# Designing a nanobody against an Actinomycetes VOC family protein

The target is a VOC family protein from Actinomycetes.

Target sequence: MTRGLHHIGYWVDNLDAAMAQASELLGVGPFTVLEHIDLGDFRFHGESSGDVSGDLNGDVPGEPATLEHTAAFAAWGPVLLELNVVHRIDPPELRAALGVAPGRVSHVAWTTDDLTAENAHMAAAGCPLLTTSVGGAVANWYGGGPLFGHPIEVHQPPEGVRRFWQSLFDAAP

Starting nanobody, numbered sequentially like the target: EVQLVESGGGLVQTGDSLRLSCAASGSDIDKNRTAWFRQAPGKQRELVARVNIDGETDYADFAKVRFTISRDTAKQTVYLQMSSLRPEDTAVYYCAVQEYFFTYWGQGTQVTVSS

Backbone model:
């Protein structure tokens, strides 16, 4: 089964400027801006190389963490473009793990109906679990493994988030 | 559709207390995270306090000691109790409901703290 690219994200330092630049360069838009995205119970798994199995269903290792950010989304052909400005990150080790720097890819993402099975797939592929979130988003971030120099995000989106995603494609010219 | 109406703002003196209220409709605040943010003139909107779905709270550093967020789920109302107010607390205060990863905002209520 091919895992289809759902969206690609970029870290930016000025969201309005980045949206304007993306519109000029790529012809994308309209953007929808989500201020202060709610990640729910968001946890950092910086020590994922230990004895932890990566099993999210019965054992939830990881430390409470913060990634407070605002994101702008627009359709970019068959995928979504996401531009991210960071307001606050804790702990500092999480900032390093995510590779936050202006102009860099923040992540590539796909969706799944079974995040537990996907977590096992990512572990087998050498993509270590970096963060989990529950309650706001249902999504995990992983290291890019041998292929990517940036994280991978996998969503198991609730129906409301699926409708939001579709509305972005529907708004594209 | 989510609608949020803030009230309780006003002009107060340094050292006073003030309680802000936010009446929510179109969203069940037991099932969603709720928060207060504020925006001073010329500044970005910043988190003051949040109530998570499980009832745990998260506070900005400036608010940890002086402010308390709470909610009354029967009335679908979120509160911010502010004490020992300072001129630096002068801002428009916004109620927010966070459904999934979305944040919905009220119109805001002005709080002005004079010296």
């Amino acid at each position: 089964m091919t895992r289809g690219l759902h969206h690609i994200g970029y870290w930016v330092d000025n969201l309005d400027a980045a949206m304007a630049q993306a519109s000029e360069l790529l012809g994308v838009g309209p953007f929808t801006v989500l201020e202060h995205i709610d990640l729910g119970d968001f946890r950092f798994h910086g020590e994922s190389s230990g004895d932890v199995s990566g099993d999210l269903n019965g054992d939830v290792p990881g430390e409470p963490a913060t990634l407070e950010h605002t994101a702008a989304f627009a359709a970019w052909g068959p995928v979504l473009l996401e531009l991210n400005v960071v307001h606050r990150i804790d702990p500092p080790e999480l900032r390093a793990a995510l590779g936050v720097a202006p102009g860099r890819v923040s992540h590539v993402a796909w969706t799944t109906d079974d995040l537990t099975a996907e977590n096992a797939h990512m572990a087998a592929a050498g993509c270590p679990l970096l963060t989990t979130s529950v309650g706001g988003a249902v999504a995990n971030w992983y290291g890019g493994g041998p292929l990517f120099g940036h994280p991978i995000e996998v969503h198991q989106p609730p129906e409301g988030v699926r409708r939001f995603w579709q509305s972005l494609f529907d708004a594209a010219p | 559709e989510v609608q949020l109406v803030e009230s309780g703002g006003g002009l107060v003196q340094t050292g006073d207390s003030l309680r802000l209220s936010c009446a929510a409709s179109g969203s069940d605040i037991d099932k969603n995270r709720t928060a207060w943010f504020r925006q001073a003139p010329g500044k970005q909107r910043e988190l003051v306090a949040r109530v998570n779905i499980d009832g745990e709270t998260d506070y900005a550093d400036f608010a940890k000691v002086r402010f308390t967020i709470s909610r009354d789920t029967a009335k679908q109302t979120v509160y911010l109790q502010m004490s020992s107010l300072r001129p630096e607390d002068t801002a428009v205060y916004y109620c927010a409901v966070q459904e999934y990863f979305f944040t919905y905002w009220g119109q805001g209520t002005q709080v002005t703290v004079s010296s």

Every structure and binding outcome here comes from computation rather than experiment.

## N52L

The starting nanobody is the first reference. It has no reliable modelled pose, so the contacts of its CDR2 residue N52 are unknown. Does the N52L variant lose predicted affinity?

Prediction: Yes, affinity is lost. The variant cannot be placed reliably either, so no contact explains the loss. N52 stays.

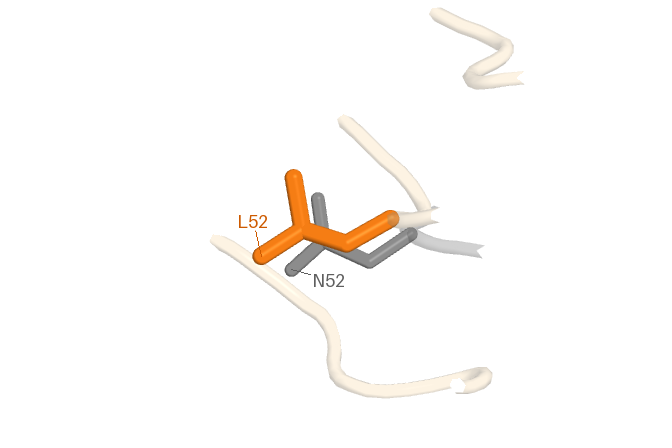
N52L, with the old binder laid onto the new pose and no target residue near enough to draw; close-ups show old side chains in gray, new ones in orange and target residues in blue. Only one of the repeated predictions is pictured each time, with dashes for its possible hydrogen bonds; the discussion ignores those that don't recur across predictions.

## F101Q

The binder's F101 lies in CDR3, its contacts also unknown. What consequence does F101Q have for modelled binding?

Prediction: Binding becomes stronger, and this design becomes the reference. A credible pose emerges, with Q101 against target L34, I37 and V161. A slimmer, more flexible side chain may settle into this hydrophobic patch more easily than a ring.

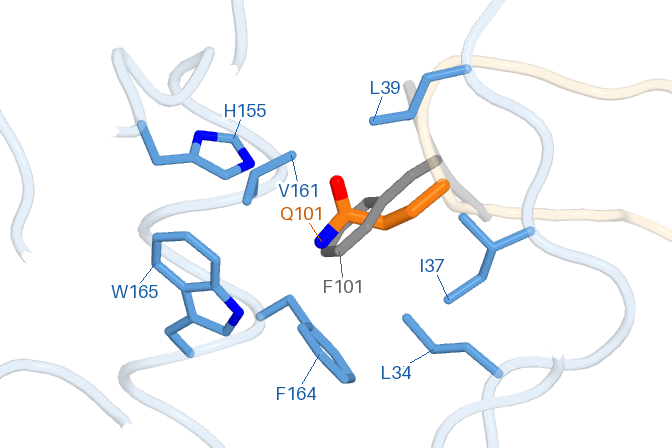
F101Q among target residues including L34, I37 and V161.

## Y100S + Q101L + T103K

In CDR3, Y100 rests on target V138 and P158, Q101 meets the hydrophobic patch, and T103 hydrogen-bonds to the backbone of target E35. Is Y100S + Q101L + T103K expected to give a stronger binder, a weaker binder or no change?

Prediction: A stronger binder, and all three changes carry forward. S100 only grazes the target, L101 lies against target L34, A137 and V161, and K103 contacts target H36 and hydrogen-bonds to its backbone. The binder's Q98 shifts its backbone hydrogen bond from target H36 to D38. Leucine plausibly suits the nonpolar patch, but the credit cannot be divided.

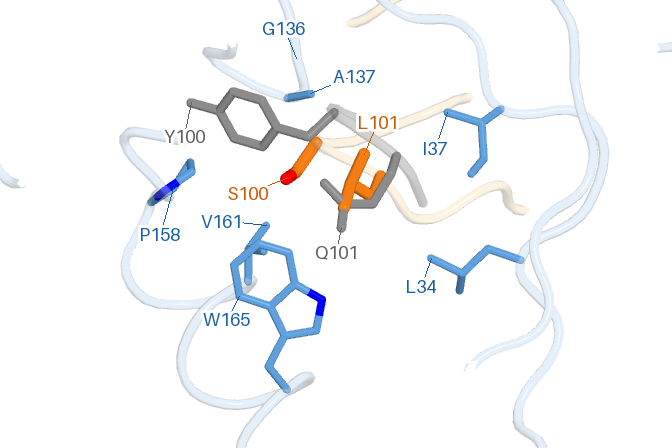
Q101L and Y100S near target L34, A137, P158 and V161.

## N52H + Q98Y

The binder's N52 skims target G40 and D41, while Q98 in CDR3 leans on target D38 and bonds to its backbone. Does N52H + Q98Y cost predicted affinity?

Prediction: Yes, a great deal, and the reference stands. The pose is no longer trustworthy. Tyrosine may be too bulky to reproduce glutamine's hydrogen bond, though H52 could also be responsible.

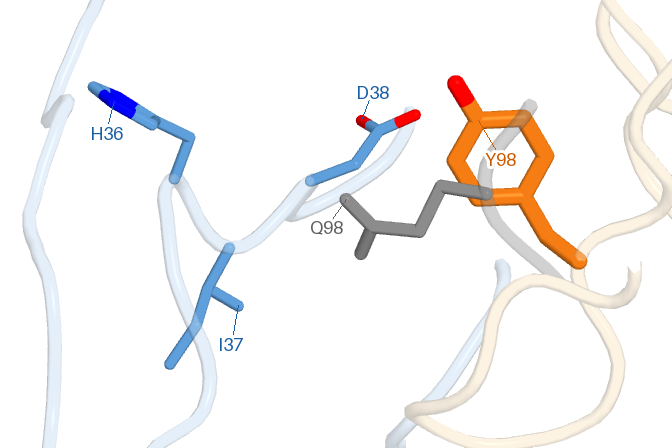
Q98Y beside target H36, I37 and D38.

## D54S

The binder's D54, in CDR2, makes no lasting contact with the target. What does D54S do to computed binding?

Prediction: Binding strengthens, and S54 joins the reference. Serine makes no lasting contact either, although the binder's R45 gains a salt bridge to target E35. Shedding a negative charge might help against an acidic target surface, but local contacts offer no explanation.

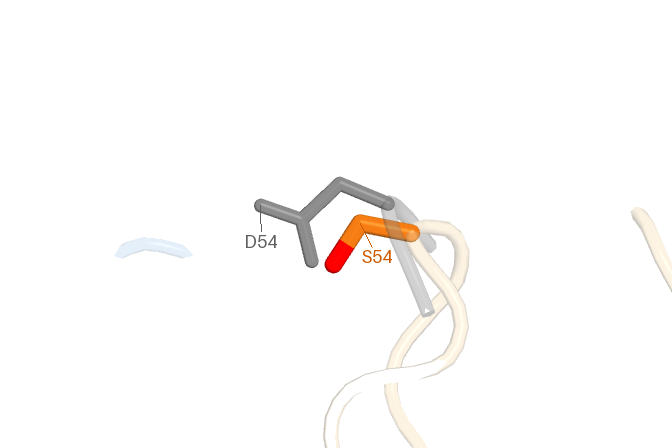
D54S, with no target residue close enough to draw.

## R33I + N52L

In CDR1, R33 lies against target D38 and G40, forms a salt bridge with D38, and hydrogen-bonds to the backbones of D38 and G135. The binder's N52 skims target G40. Where does R33I + N52L fall in predicted binding: stronger, weaker or unchanged?

Prediction: Much stronger, making this the reference. I33 sits against target D38 and L52 against G40. The binder's R50 is no longer close to the like charge of target R88, while the R45 salt bridge disappears. Snug nonpolar contact may be worth more here than arginine's polar bonds. N52L hurt the starting design, so either its surroundings matter or R33I outweighs it.

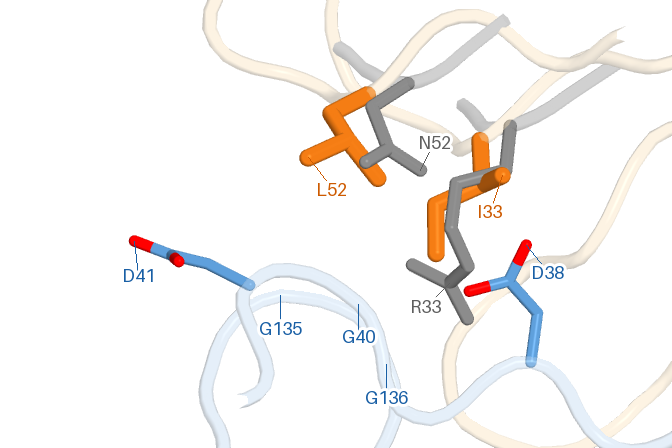
R33I and N52L near target D38, G40, D41 and G135.

## L52I + D58T

In CDR2, L52 contacts target G40 and D58 forms a salt bridge with target R88. Does the L52I + D58T variant lose modelled affinity?

Prediction: No, it gains affinity and becomes the reference. I52 covers both target G40 and D41, while T58 merely brushes R88. The binder's E56 now sits near the like charge of target D41. Broader packing or the removal of an acidic residue could explain the gain, and the salt bridge appears dispensable.

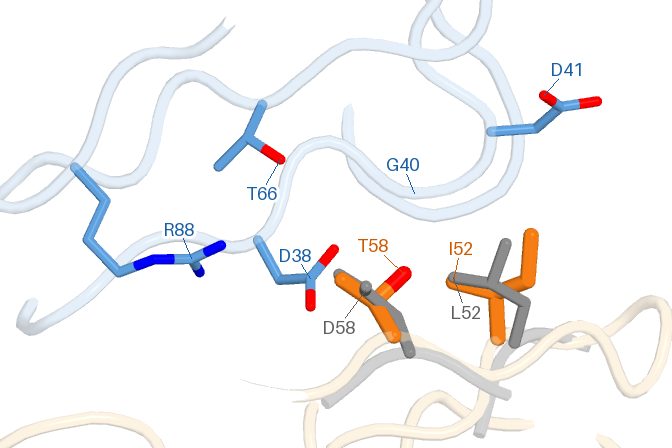
L52I and D58T with target G40, D41 and R88.

## I52N

The binder's I52 spans target G40 and D41. What consequence does restoring asparagine, I52N, have for predicted binding?

Prediction: Essentially none, and I52 stays. N52 still meets target G40, although the binder's R50 loses its packing against target D38. Position 52 apparently need not be hydrophobic, which hints, without proof, that R33I and D58T contributed more to the earlier gains.

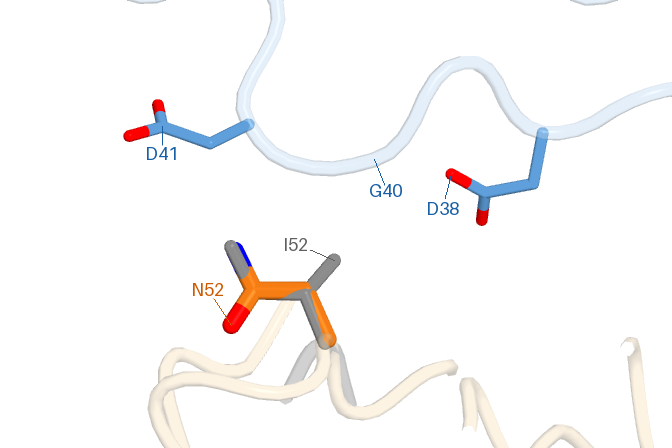
I52N beside target D38, G40 and D41.

## R50S + L101T + K103H

In CDR2, R50 rests on target D38, forms a salt bridge with it and hydrogen-bonds to the backbone of target G40. The binder's L101 contacts target A137 and V161, and K103 holds target H36. Is R50S + L101T + K103H predicted to bind more strongly, more weakly or the same?

Prediction: Far more weakly, with no dependable pose, so none of the changes is kept. Serine lacks arginine's charge and reach, and threonine offers less nonpolar surface than leucine. Any of the three could contribute.

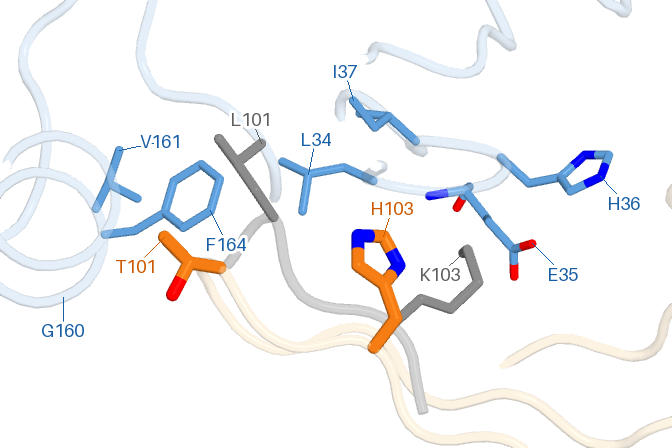
L101T and K103H, with the variant laid onto the earlier design's pose, near target L34, H36 and V161.

## L101R + F102P

Next to the binder's L101, which meets target A137 and V161, F102 nestles against target L34 and the helix residues G160, V161 and F164. Does L101R + F102P lower the expected affinity?

Prediction: Yes, sharply, and the reference is retained. R101 reaches target V161 and F164, but P102 keeps only F164. Hydrogen bonds from binder R50 to target G40 and from binder W105 to target E35 vanish, and new polar contacts by R45 and S100 do not compensate. Placing a charge in a hydrophobic patch and removing the aromatic ring are both plausible costs.

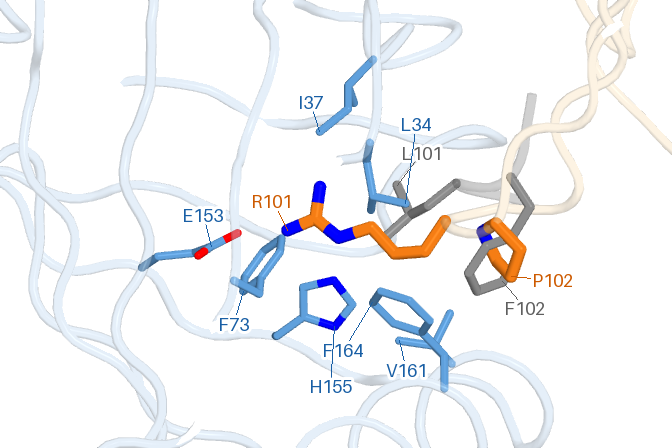
L101R and F102P near target L34, I37, V161 and F164.

## I53T

The binder's I53, in CDR2, lies against G135 in a target loop. How does I53T affect modelled binding?

Prediction: Binding is about the same, and I53 remains. The smaller, more polar threonine only grazes target G135, suggesting that this contact contributes little.

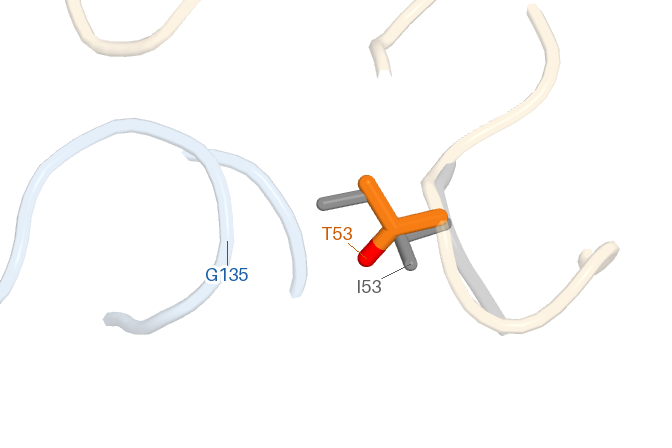
I53T beside target G135.

## F102L

The binder's F102 touches target L34, G160, V161 and F164. Which bin does F102L belong in: predicted stronger, weaker or no change?

Prediction: Weaker, so F102 stays. Leucine keeps only target F164. The binder's W105 loses its hydrogen bond to target E35, while R45 gains a salt bridge there. Hydrophobicity alone seems insufficient, and the broad ring is probably needed to span the target's strand and helix.

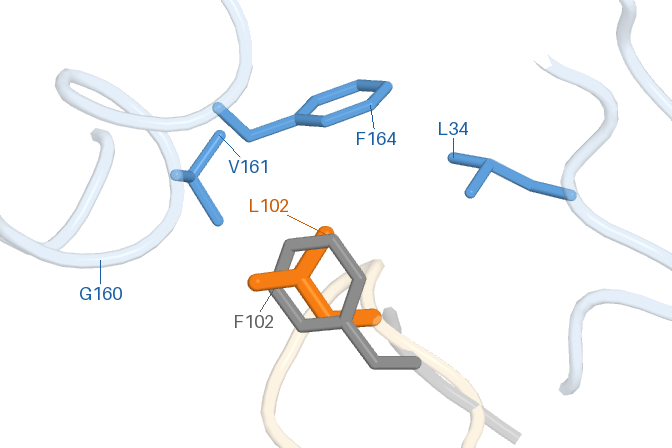
F102L among target L34, G160, V161 and F164.

## I53L

The binder's I53 has target G135 as its only partner. Does the I53L variant lose computed affinity?

Prediction: No, affinity is roughly preserved, and the reference is unchanged. Leucine also rests on target G135. Together with threonine, it suggests a position that is tolerant of shape and polarity.

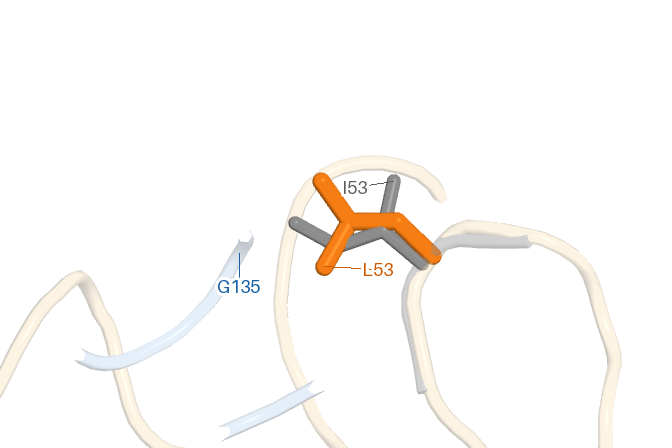
I53L beside target G135.

## E56W + L101I

In CDR2, E56 forms a salt bridge with target R43 while lying near the acidic target D41. The binder's L101 contacts target A137 and V161. What follows from E56W + L101I for predicted binding?

Prediction: Binding becomes much weaker, and both changes are dropped. W56 finds no steady partner. I101 adds contacts with target L34 and F164, yet the binder's W105 loses its bond to target E35. The missing salt bridge or a CDR3 shifted by isoleucine's branching may be responsible. Touching more residues need not mean fitting better.

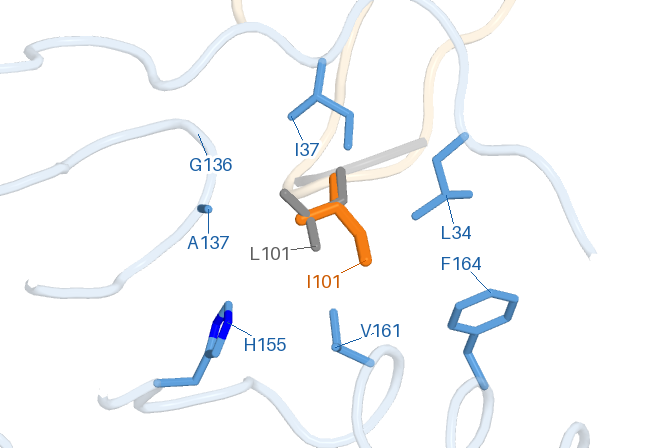
L101I near target L34, A137, V161 and F164.

## I33A + S100L

The binder's I33 sits against target D38, and S100 lightly touches target G136, P158 and V161. Should I33A + S100L give a stronger binder, a weaker binder or no change in the model?

Prediction: A far weaker binder, whose pose is uncertain. The reference stands. Alanine could leave a gap beside target D38, and leucine could crowd the space around position 100, but the effects are not separated.

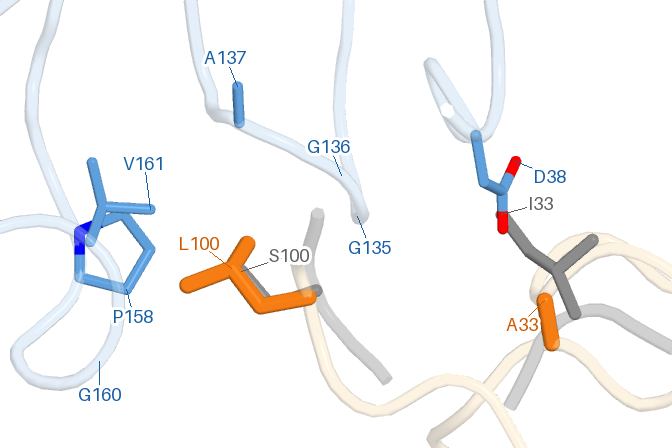
S100L and I33A near target D38, G136, P158 and V161.

## I33Q + R50Y

The binder's I33 and R50 both contact target D38, with R50 supplying the salt bridge and a bond to the backbone of target G40. Does I33Q + R50Y reduce predicted affinity?

Prediction: Yes, greatly, and neither change is kept. The binder can no longer be placed with confidence. Tyrosine cannot form the salt bridge and glutamine lacks isoleucine's compact nonpolar shape, so the hold on target D38 probably suffers.

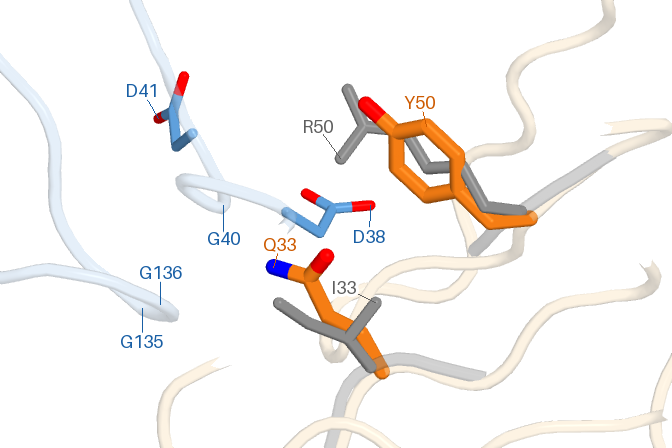
I33Q and R50Y, with the variant laid onto the earlier design's pose, near target D38, G40 and D41.

## S100I + L101F

The binder's S100 brushes target G136, P158 and V161, and L101 lies against target A137 and V161. What consequence is expected from S100I + L101F?

Prediction: Binding becomes weaker, so the reference holds. I100 just reaches target V161, and F101 contacts target L34, A137 and V161. The neighbouring F102, however, loses target G160 and V161. The added bulk may push this valuable ring away from the helix.

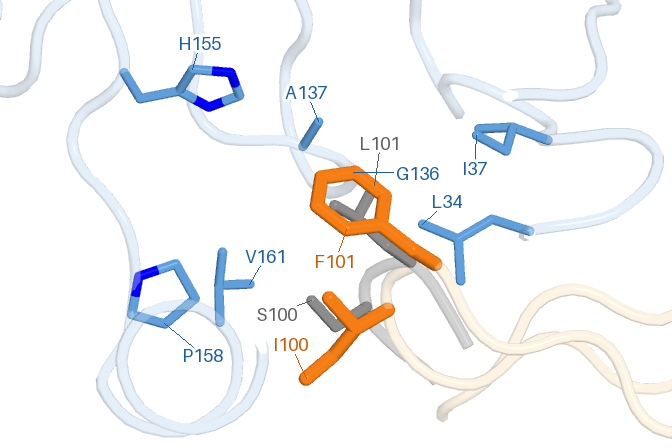
L101F and S100I near target L34, A137, P158 and V161.

## I33V

The binder's I33 rests on target D38, and valine is one carbon smaller. Does I33V sort as a predicted stronger binder, weaker binder or no change?

Prediction: A much weaker binder, so I33 stays. V33 still meets target D38, and the binder's L101 gains target L34. But R50 loses its packing on target D38, I53 leaves target G135, and W105 loses its bond to target E35. Isoleucine's extra carbon may help seat the whole interface.

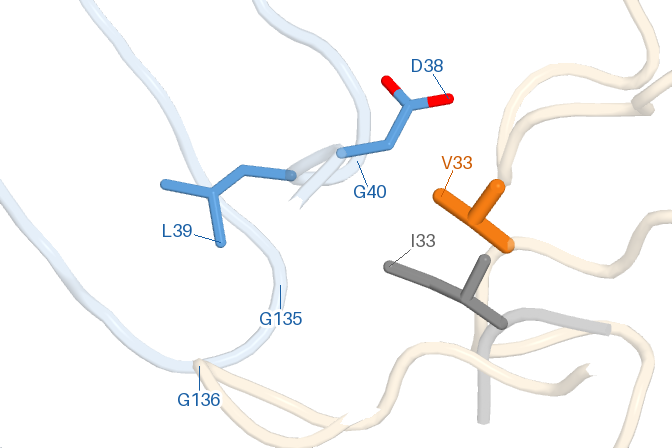
I33V near target D38, G40 and G135.

## The final design

The best design overall is the reference established by L52I + D58T. Relative to the start it carries R33I + N52I + D54S + D58T + Y100S + F101L + T103K. It is predicted to bind far better, with a confidently modelled interface.

Final sequence: EVQLVESGGGLVQTGDSLRLSCAASGSDIDKNITAWFRQAPGKQRELVARVIISGETTYADFAKVRFTISRDTAKQTVYLQMSSLRPEDTAVYYCAVQESLFKYWGQGTQVTVSS

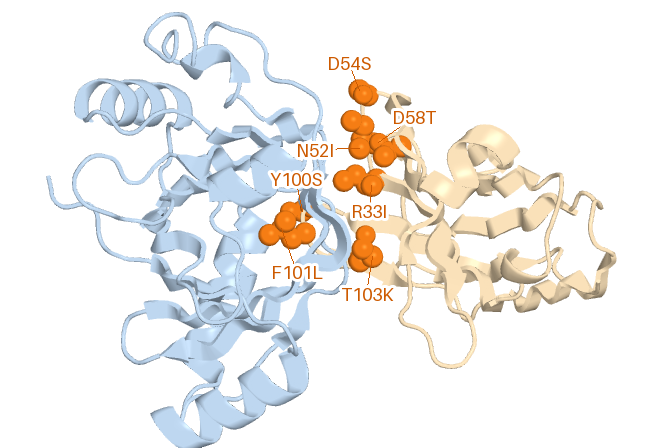
The whole final complex, with the target pale blue, the binder pale orange and side chains that differ from the start as orange spheres.

## What this target wants from a binder

The predictions favor a close hold on the target loop around D38. The binder supplies isoleucine at 33 for packing, arginine at 50 for a salt bridge and a bond to the target G40 backbone, and glutamine at 98 for a bond to the D38 backbone. Even valine at 33 is costly, while the evidence for R50 and Q98 comes only from combined changes.

At the hydrophobic patch formed by target L34, A137, V161 and F164, they favor phenylalanine at binder position 102, with leucine at 101 and a small residue at 100. The binder's K103, F37 and W105 meet target H36, and W105 also bonds to target E35, a link missing from several weaker designs. On the other side, binder E56 pairs with target R43.

Binder positions 52 and 53 tolerate some variation, and the best design has neutral residues in place of aspartate at 54 and 58. The predictions argue against shrinking 33 or 102, and, less directly, against removing the charge at 50 or 56, adding bulk at 98 or 100, or placing a charge at 101.